The target is an alkylhydroperoxidase from Pseudomonadota: MTILQIITPEEASGKTADLYQEIEGAFGRVPAVLQVYGSSPALLAQQWEGIQYYRHHPRLGAALLATIRMLISQANHCDYCVGFNEAMLINHLGQSAEAVAATKRDPGSAPLSDRDRAMLLLVLKAVKTPVLLTREDVETVLTHGWTESDVLDAVVHGARNQMADVIINAFKVERDF

The starting design is a 71-residue minibinder: RVTFNGDEEKTDDFYWPLFFLFLKYLPPGSEGLGPEEKERRRQETVRRTQKYFPEASAEDIRAALLEMMAR

Folding the sequences together gives this model.
Amino acid sequence: MTILQIITPEEASGKTADLYQEIEGAFGRVPAVLQVYGSSPALLAQQWEGIQYYRHHPRLGAALLATIRMLISQANHCDYCVGFNEAMLINHLGQSAEAVAATKRDPGSAPLSDRDRAMLLLVLKAVKTPVLLTREDVETVLTHGWTESDVLDAVVHGARNQMADVIINAFKVERDF
Amino acid sequence: RVTFNGDEEKTDDFYWPLFFLFLKYLPPGSEGLGPEEKERRRQETVRRTQKYFPEASAEDIRAALLEMMAR
């Protein structure tokens, strides 16, 4: 018995089926973290559109985004998301397991450019302690060549991952990898 | 050719489905599989990846998969 009844790709009809087909075409399968939205096709569409925005983002690179997700999910105790992003950093993006472990202990050690690392640290502050973020924090990141919209996009990515951690933990979405 | 998240070295269309299928069939923690079972899973991973990206050769997909596994 599951906490939430999840519509599988085999069961899906209508707009949910259309969206699952798009996701499968892009990812080769429909991840469980998207299937949890299947009974609400409007919410599924919003999640999918958001994923597409970030995977094609012209300035926020895959390693930076995966590191943001991994560290926020670690703070939120979402083992599903930590494991997924660890595998992405190691197996897809070529970081060593040792470097990823070091990043989890100390975000300042992330094997990213100075520019990407500055953004990482800003996002962690913004999402973990939002009330404490200052204009000076943002200005520091801008000196590395990021724009104001890049800062917003990166922080929103971290905040969306926090929402995903809540959903995964609340509904006990099982690891499908 | 457009890279995923701006990474030009990852410009092949099949890298995302390959990664998701790699996680399904050969996840971290599967190192203890016997060589025959591991090869069966590699073949299935390549087959399914190519199903969604038929213009990519099985050889190219397999090479990328072996690179992922080597990490």
């Amino acid at each position: 018995m599951t906490i939430l009844q999840i519509i599988t790709p085999e069961e899906a009809s209508g707009k949910t089926a259309d969206l699952y087909q798009e996701i499968e075409g892009a990812f080769g399968r429909v991840p469980a973290v998207l299937q949890v939205y299947g009974s609400s096709p409007a919410l599924l569409a919003q999640q999918w559109e958001g994923i597409q925005y970030y995977r094609h983002h012209p300035r926020l690179g895959a390693a930076l985004l995966a590191t943001i997700r991994m560290l926020i999910s670690q703070a939120n105790h979402c083992d599903y998301c930590v494991g997924f992003n660890e595998a992405m950093l190691i197996n897809h993006l070529g970081q060593s397991a040792e470097a990823v472990a070091a990043t989890k202990r100390d975000p300042g050690s992330a094997p990213l450019s100075d520019r990407d690392r500055a953004m990482l640290l800003l996002v962690l502050k913004a999402v973990k302690t939002p009330v404490l973020l200052t204009r000076e924090d943002v200005e520091t990141v801008l000196t590395h060549g990021w724009t104001e919209s890049d800062v917003l996009d990166a922080v929103v990515h971290g905040a969306r991952n926090q929402m995903a951690d809540v959903i995964i933990n609340a509904f006990k979405v099982e690891r499908d990898f | 050719r457009v890279t995923f998240n701006g990474d030009e070295e990852k410009t092949d269309d099949f890298y995302w489905p390959l990664f998701f299928l790699f996680l399904k069939y050969l996840p971290p923690g599967s190192e203890g599989l016997g060589p025959e079972e591991k090869e069966r899973r590699r073949q299935e991973t390549v087959r399914r990846t190519q199903k969604y990206f038929p213009e990519a050769s099985a050889e190219d997909i397999r090479a990328a998969l072996l690179e992922m596994m080597a990490r």

The target's site includes a helix end and loop (Glu24 to Pro31), a largely nonpolar helical stretch (Phe84 to His92), and Arg55, His56 and Phe177. The binder meets it mainly through helix 1. All structures and binding outcomes here are computational estimates, and none has been measured.

## Trial 1

Q: In the model, does Phe19Gln tighten or loosen the complex?

A: It loosens it greatly and is dropped. Phe19, on helix 1, nestles against the target's Phe84, Ala87, Met88 and His92. With glutamine, the binder cannot be placed reliably, probably because a polar amide suits this greasy patch poorly.

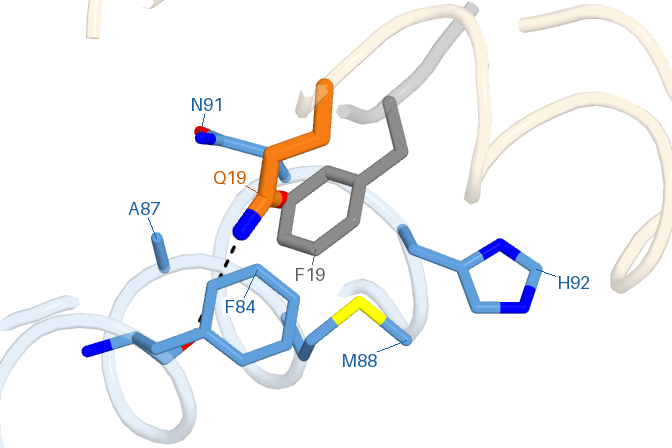
Phe19Gln, with the old side chain gray, the new one orange, and target Phe84, Ala87, Met88, Asn91 and His92 blue. The close-ups each come from a single predicted structure, whose polar contacts are dashed; the text follows the consensus of the predictions, so the two can differ.

## Trial 2

Q: Is Phe22Tyr likely to harm binding?

A: No, it is likely neutral, and Phe22 stays. Either ring reaches from helix 1 to target Asn91. Tyrosine adds a hydrogen bond there, and binder Asp13 gains a salt bridge to target Arg55, without evident benefit.

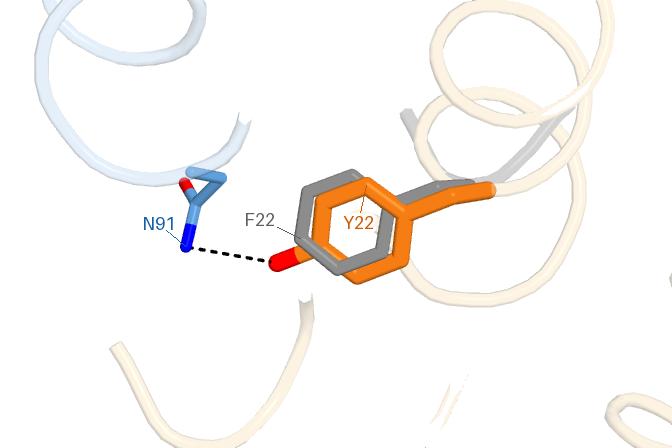
Phe22Tyr beside target Asn91.

## Trial 3

Q: Does Glu9Gln hurt or help predicted binding?

A: It helps and is carried forward. Glu9, on helix 1, has no lasting target contact, whereas glutamine hydrogen-bonds to target His56. The binder shifts, and its Asp13 pairs with target Arg55. That bridge brings no gain in trial 2, so shedding a negative charge from this acidic stretch may matter more.

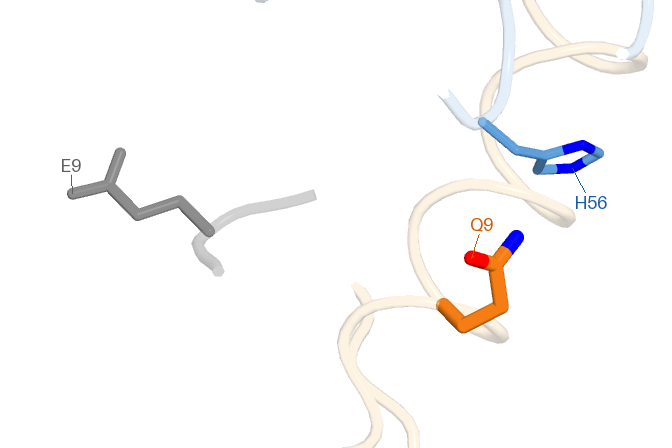
Glu9Gln near target His56, with the old binder overlaid on the new pose.

## Trial 4

Q: Does Pro17Gln tighten or loosen the modelled complex?

A: It tightens it and joins the best design so far. Proline touches only target Phe27. Glutamine lies along target Ala26 to Gly28 and hydrogen-bonds to the backbone of Gly25 and Ala26, though binder Tyr15 leaves target His92. Broader packing, or ridding helix 1 of a proline, may explain the gain.

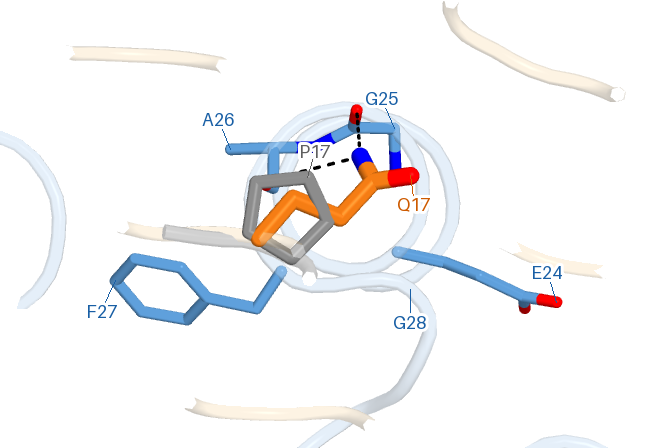
Pro17Gln beside target Glu24 to Gly28.

## Trial 5

Q: Is Arg71Asn likely to be harmful?

A: No, it is likely neutral, and Arg71 stays. The binder's last residue rests on target Ile90, Asn91 and Gly94. Asparagine gives up Asn91 for a hydrogen bond to Ile90's backbone, apparently an even trade.

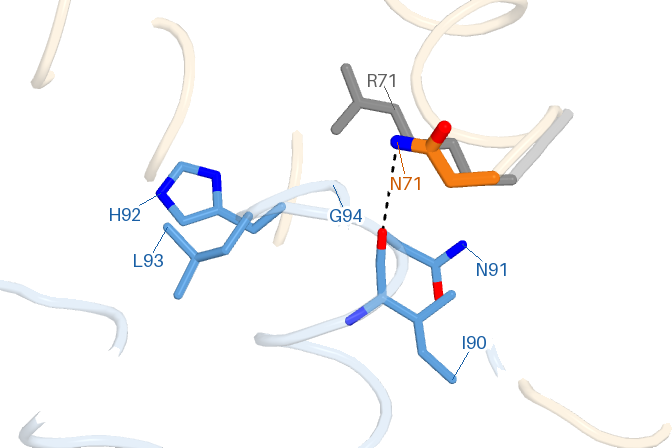
Arg71Asn beside target Ile90 to Gly94.

## Trial 6

Q: Should we expect Gln9Thr to hurt or help binding?

A: Neither is predicted, so Gln9 stays. The shorter threonine loses both the hydrogen bond and the packing with target His56, which suggests that these contribute little.

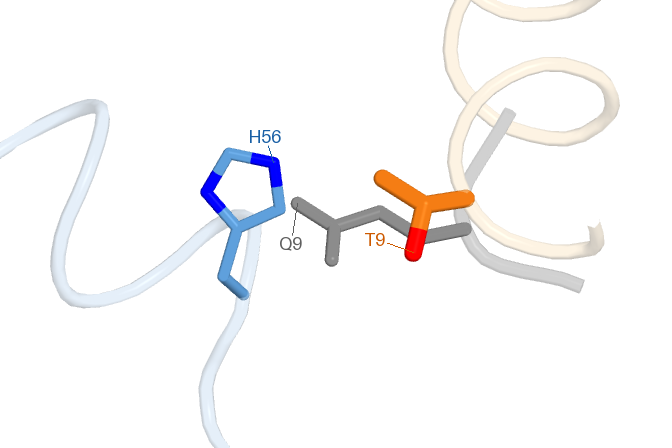
Gln9Thr near target His56.

## Trial 7

Q: In the model, does Phe22His tighten or loosen the complex?

A: It loosens it greatly and is discarded. Phenylalanine leans on target Asn91, while histidine leaves the binder's placement uncertain. Since tyrosine is tolerated, the smaller, more polar ring may be the problem.

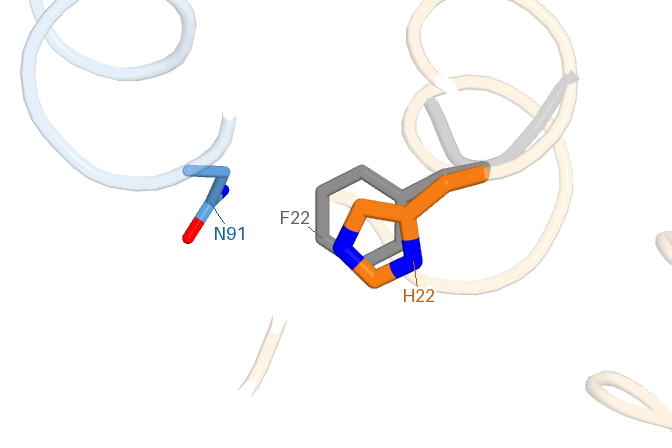
Phe22His beside target Asn91.

## Trial 8

Q: Is Gln9Ile likely to harm binding?

A: No, it is likely neutral and is not kept. Isoleucine touches target His56 without glutamine's hydrogen bond. Glutamine, threonine and isoleucine fare alike, supporting the idea that losing glutamate is what counts.

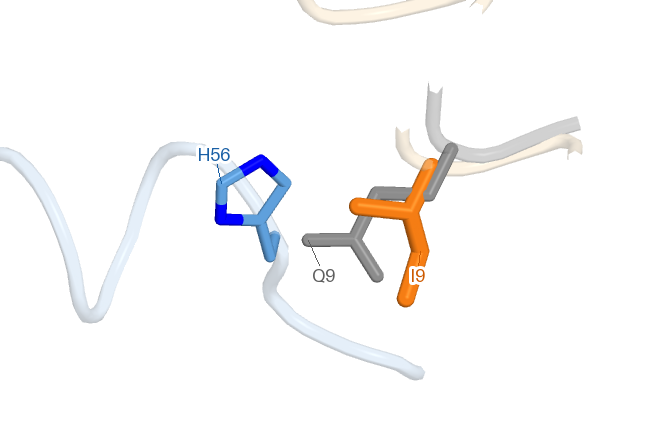
Gln9Ile near target His56.

## Trial 9

Q: Does Leu21Tyr hurt or help predicted binding?

A: It hurts, so helix 1 keeps Leu21. Both residues touch target Gly28, and tyrosine also hydrogen-bonds to its backbone. However, binder Arg48 loses its own bond to that backbone, and binder Lys24 leaves target Arg29. The bulky ring may displace its neighbours, outweighing new contacts elsewhere.

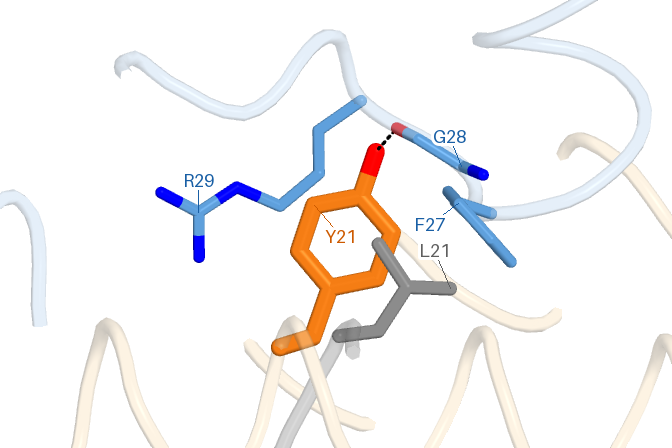
Leu21Tyr beside target Phe27, Gly28 and Arg29.

## Trial 10

Q: Does Tyr52Asn tighten or loosen the computed complex?

A: Neither, and Tyr52 stays. Tyrosine reaches from helix 2 onto target Glu24 and Gly25, which the shorter asparagine only grazes. This packing appears dispensable.

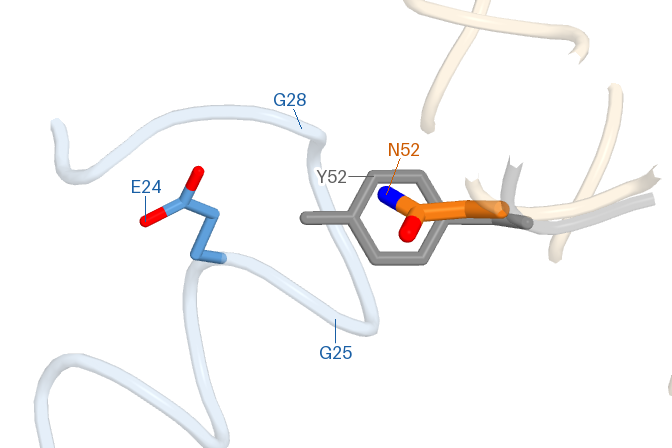
Tyr52Asn near target Glu24, Gly25 and Gly28.

## Trial 11

Q: Is Glu44Lys likely to be harmful?

A: No, it is likely neutral and is set aside. Neither side chain at this helix 2 position keeps in touch with the target, which probably explains why reversing the charge matters little.

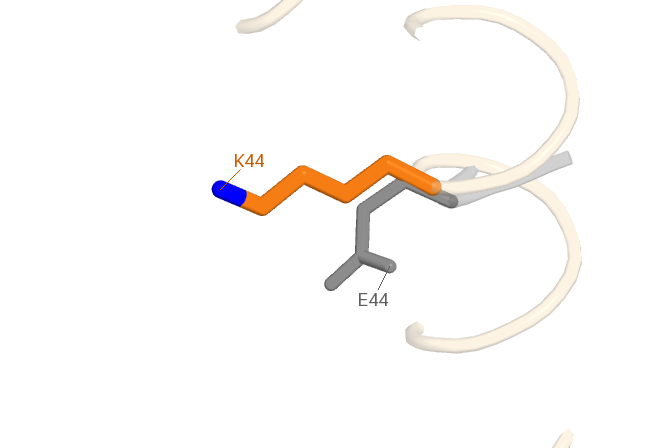
Glu44Lys, with no target residue near enough to draw.

## Trial 12

Q: Is Gln17Tyr expected to hurt or help binding?

A: Neither is predicted, so Gln17 stays. Tyrosine covers target Gly25 to Gly28 without glutamine's hydrogen bonds to the backbone. Those bonds thus seem optional when another side chain covers this stretch.

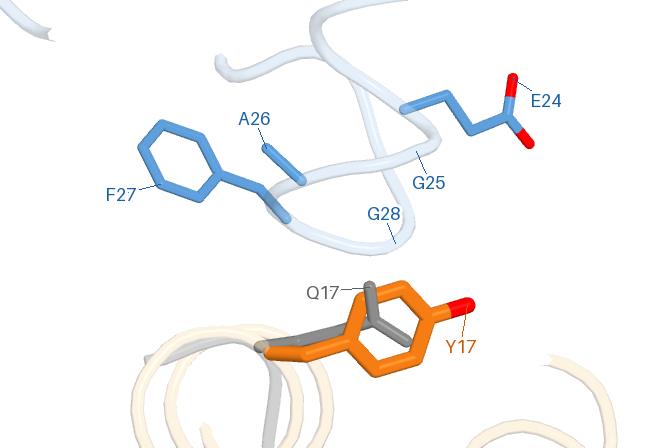
Gln17Tyr beside target Glu24 to Gly28.

## Trial 13

Q: Does Leu23Tyr tighten or loosen the modelled complex?

A: Neither, and helix 1 keeps Leu23. Leucine contacts target Phe84 and Phe177, and tyrosine adds Gly83, Ala87 and a hydrogen bond to Phe84's backbone. Changes elsewhere may offset this: binder Phe20 loses target Pro31, and binder Lys24 approaches target Arg29, another positive charge.

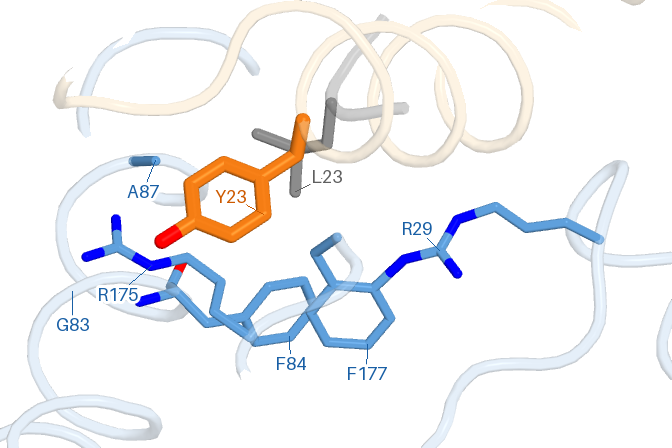
Leu23Tyr among target Arg29, Gly83, Phe84, Ala87 and Phe177.

## Trial 14

Q: Is Phe19Ser likely to harm binding?

A: Yes, it is likely very harmful and is dropped. Of the target patch that phenylalanine covers, serine reaches only Met88. Like glutamine's result, this points to a need for nonpolar bulk here.

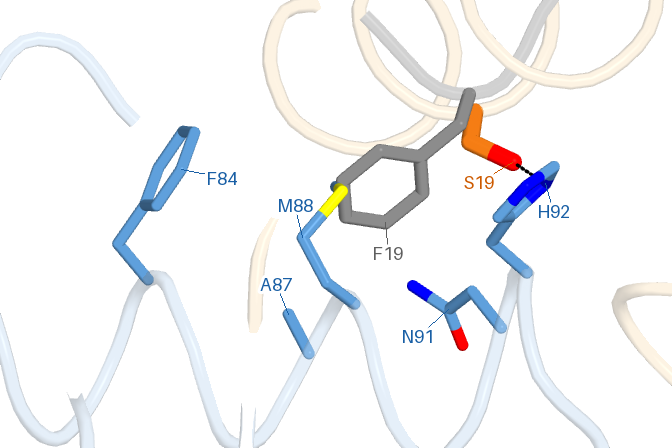
Phe19Ser facing target Phe84, Ala87, Met88, Asn91 and His92.

## Trial 15

Q: Does Trp16Glu hurt or help predicted binding?

A: It helps and enters the best design so far. Tryptophan, on helix 1, lies against target Arg55 and Met88. Glutamate instead touches target Phe27 and forms a salt bridge with Arg55, while binder Phe19 gains contact with target Asn91. An opposite charge plausibly suits the arginine better than a large ring does.

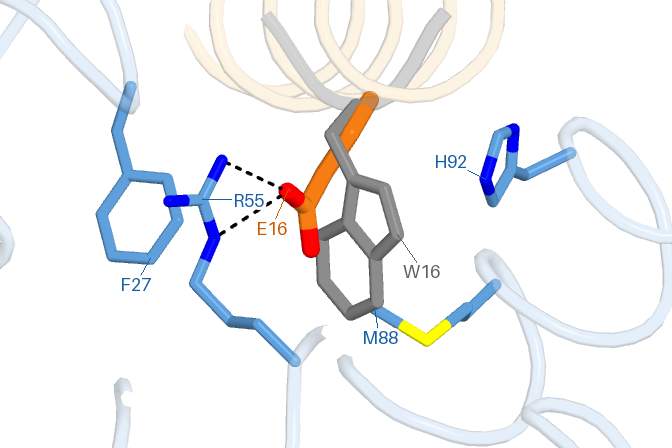
Trp16Glu among target Phe27, Arg55, Met88 and His92.

## Trial 16

Q: In the model, does Phe22Trp tighten or loosen the complex?

A: It loosens it, so Phe22 stays. Tryptophan still touches target Asn91, but binder Phe19 no longer does. The larger ring may crowd this part of the interface.

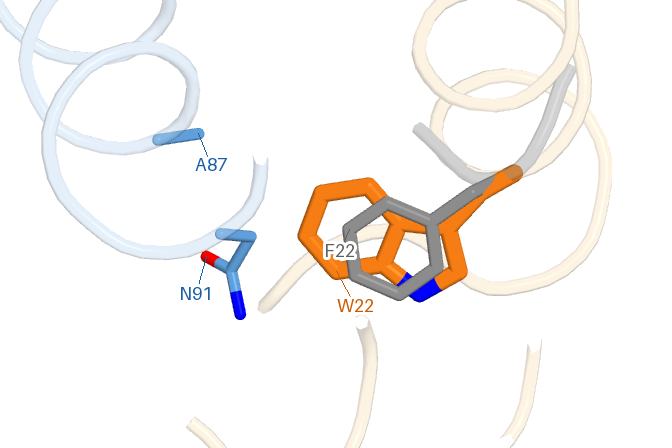
Phe22Trp beside target Ala87 and Asn91.

## What this target wants

The best design overall carries Glu9Gln + Trp16Glu + Pro17Gln and is predicted to bind far better than the start: RVTFNGDEQKTDDFYEQLFFLFLKYLPPGSEGLGPEEKERRRQETVRRTQKYFPEASAEDIRAALLEMMAR

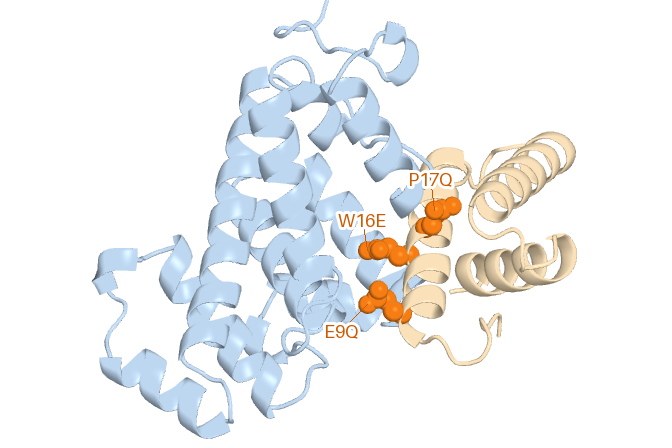
The final complex, with the target pale blue, the binder pale orange and the side chains of Glu9Gln + Trp16Glu + Pro17Gln as orange spheres.

The predictions favor a nonpolar centre on binder helix 1: Phe19 against the target patch around Phe84 and Met88, and phenylalanine or tyrosine at 22 against target Asn91. Binder Phe20, never varied, contacts target Phe27, Pro31 and Phe84, while binder position 23 accepts leucine or tyrosine.

Around that centre, they favor glutamate at binder position 16 facing target Arg55, an uncharged residue at 9, and glutamine or tyrosine over proline at 17. The substitutions at 44, 52 and 71 make little difference. The predictions argue against polar replacements at 19, histidine or tryptophan at 22, and tyrosine at 21, and they show that an extra hydrogen bond is no guarantee of a gain.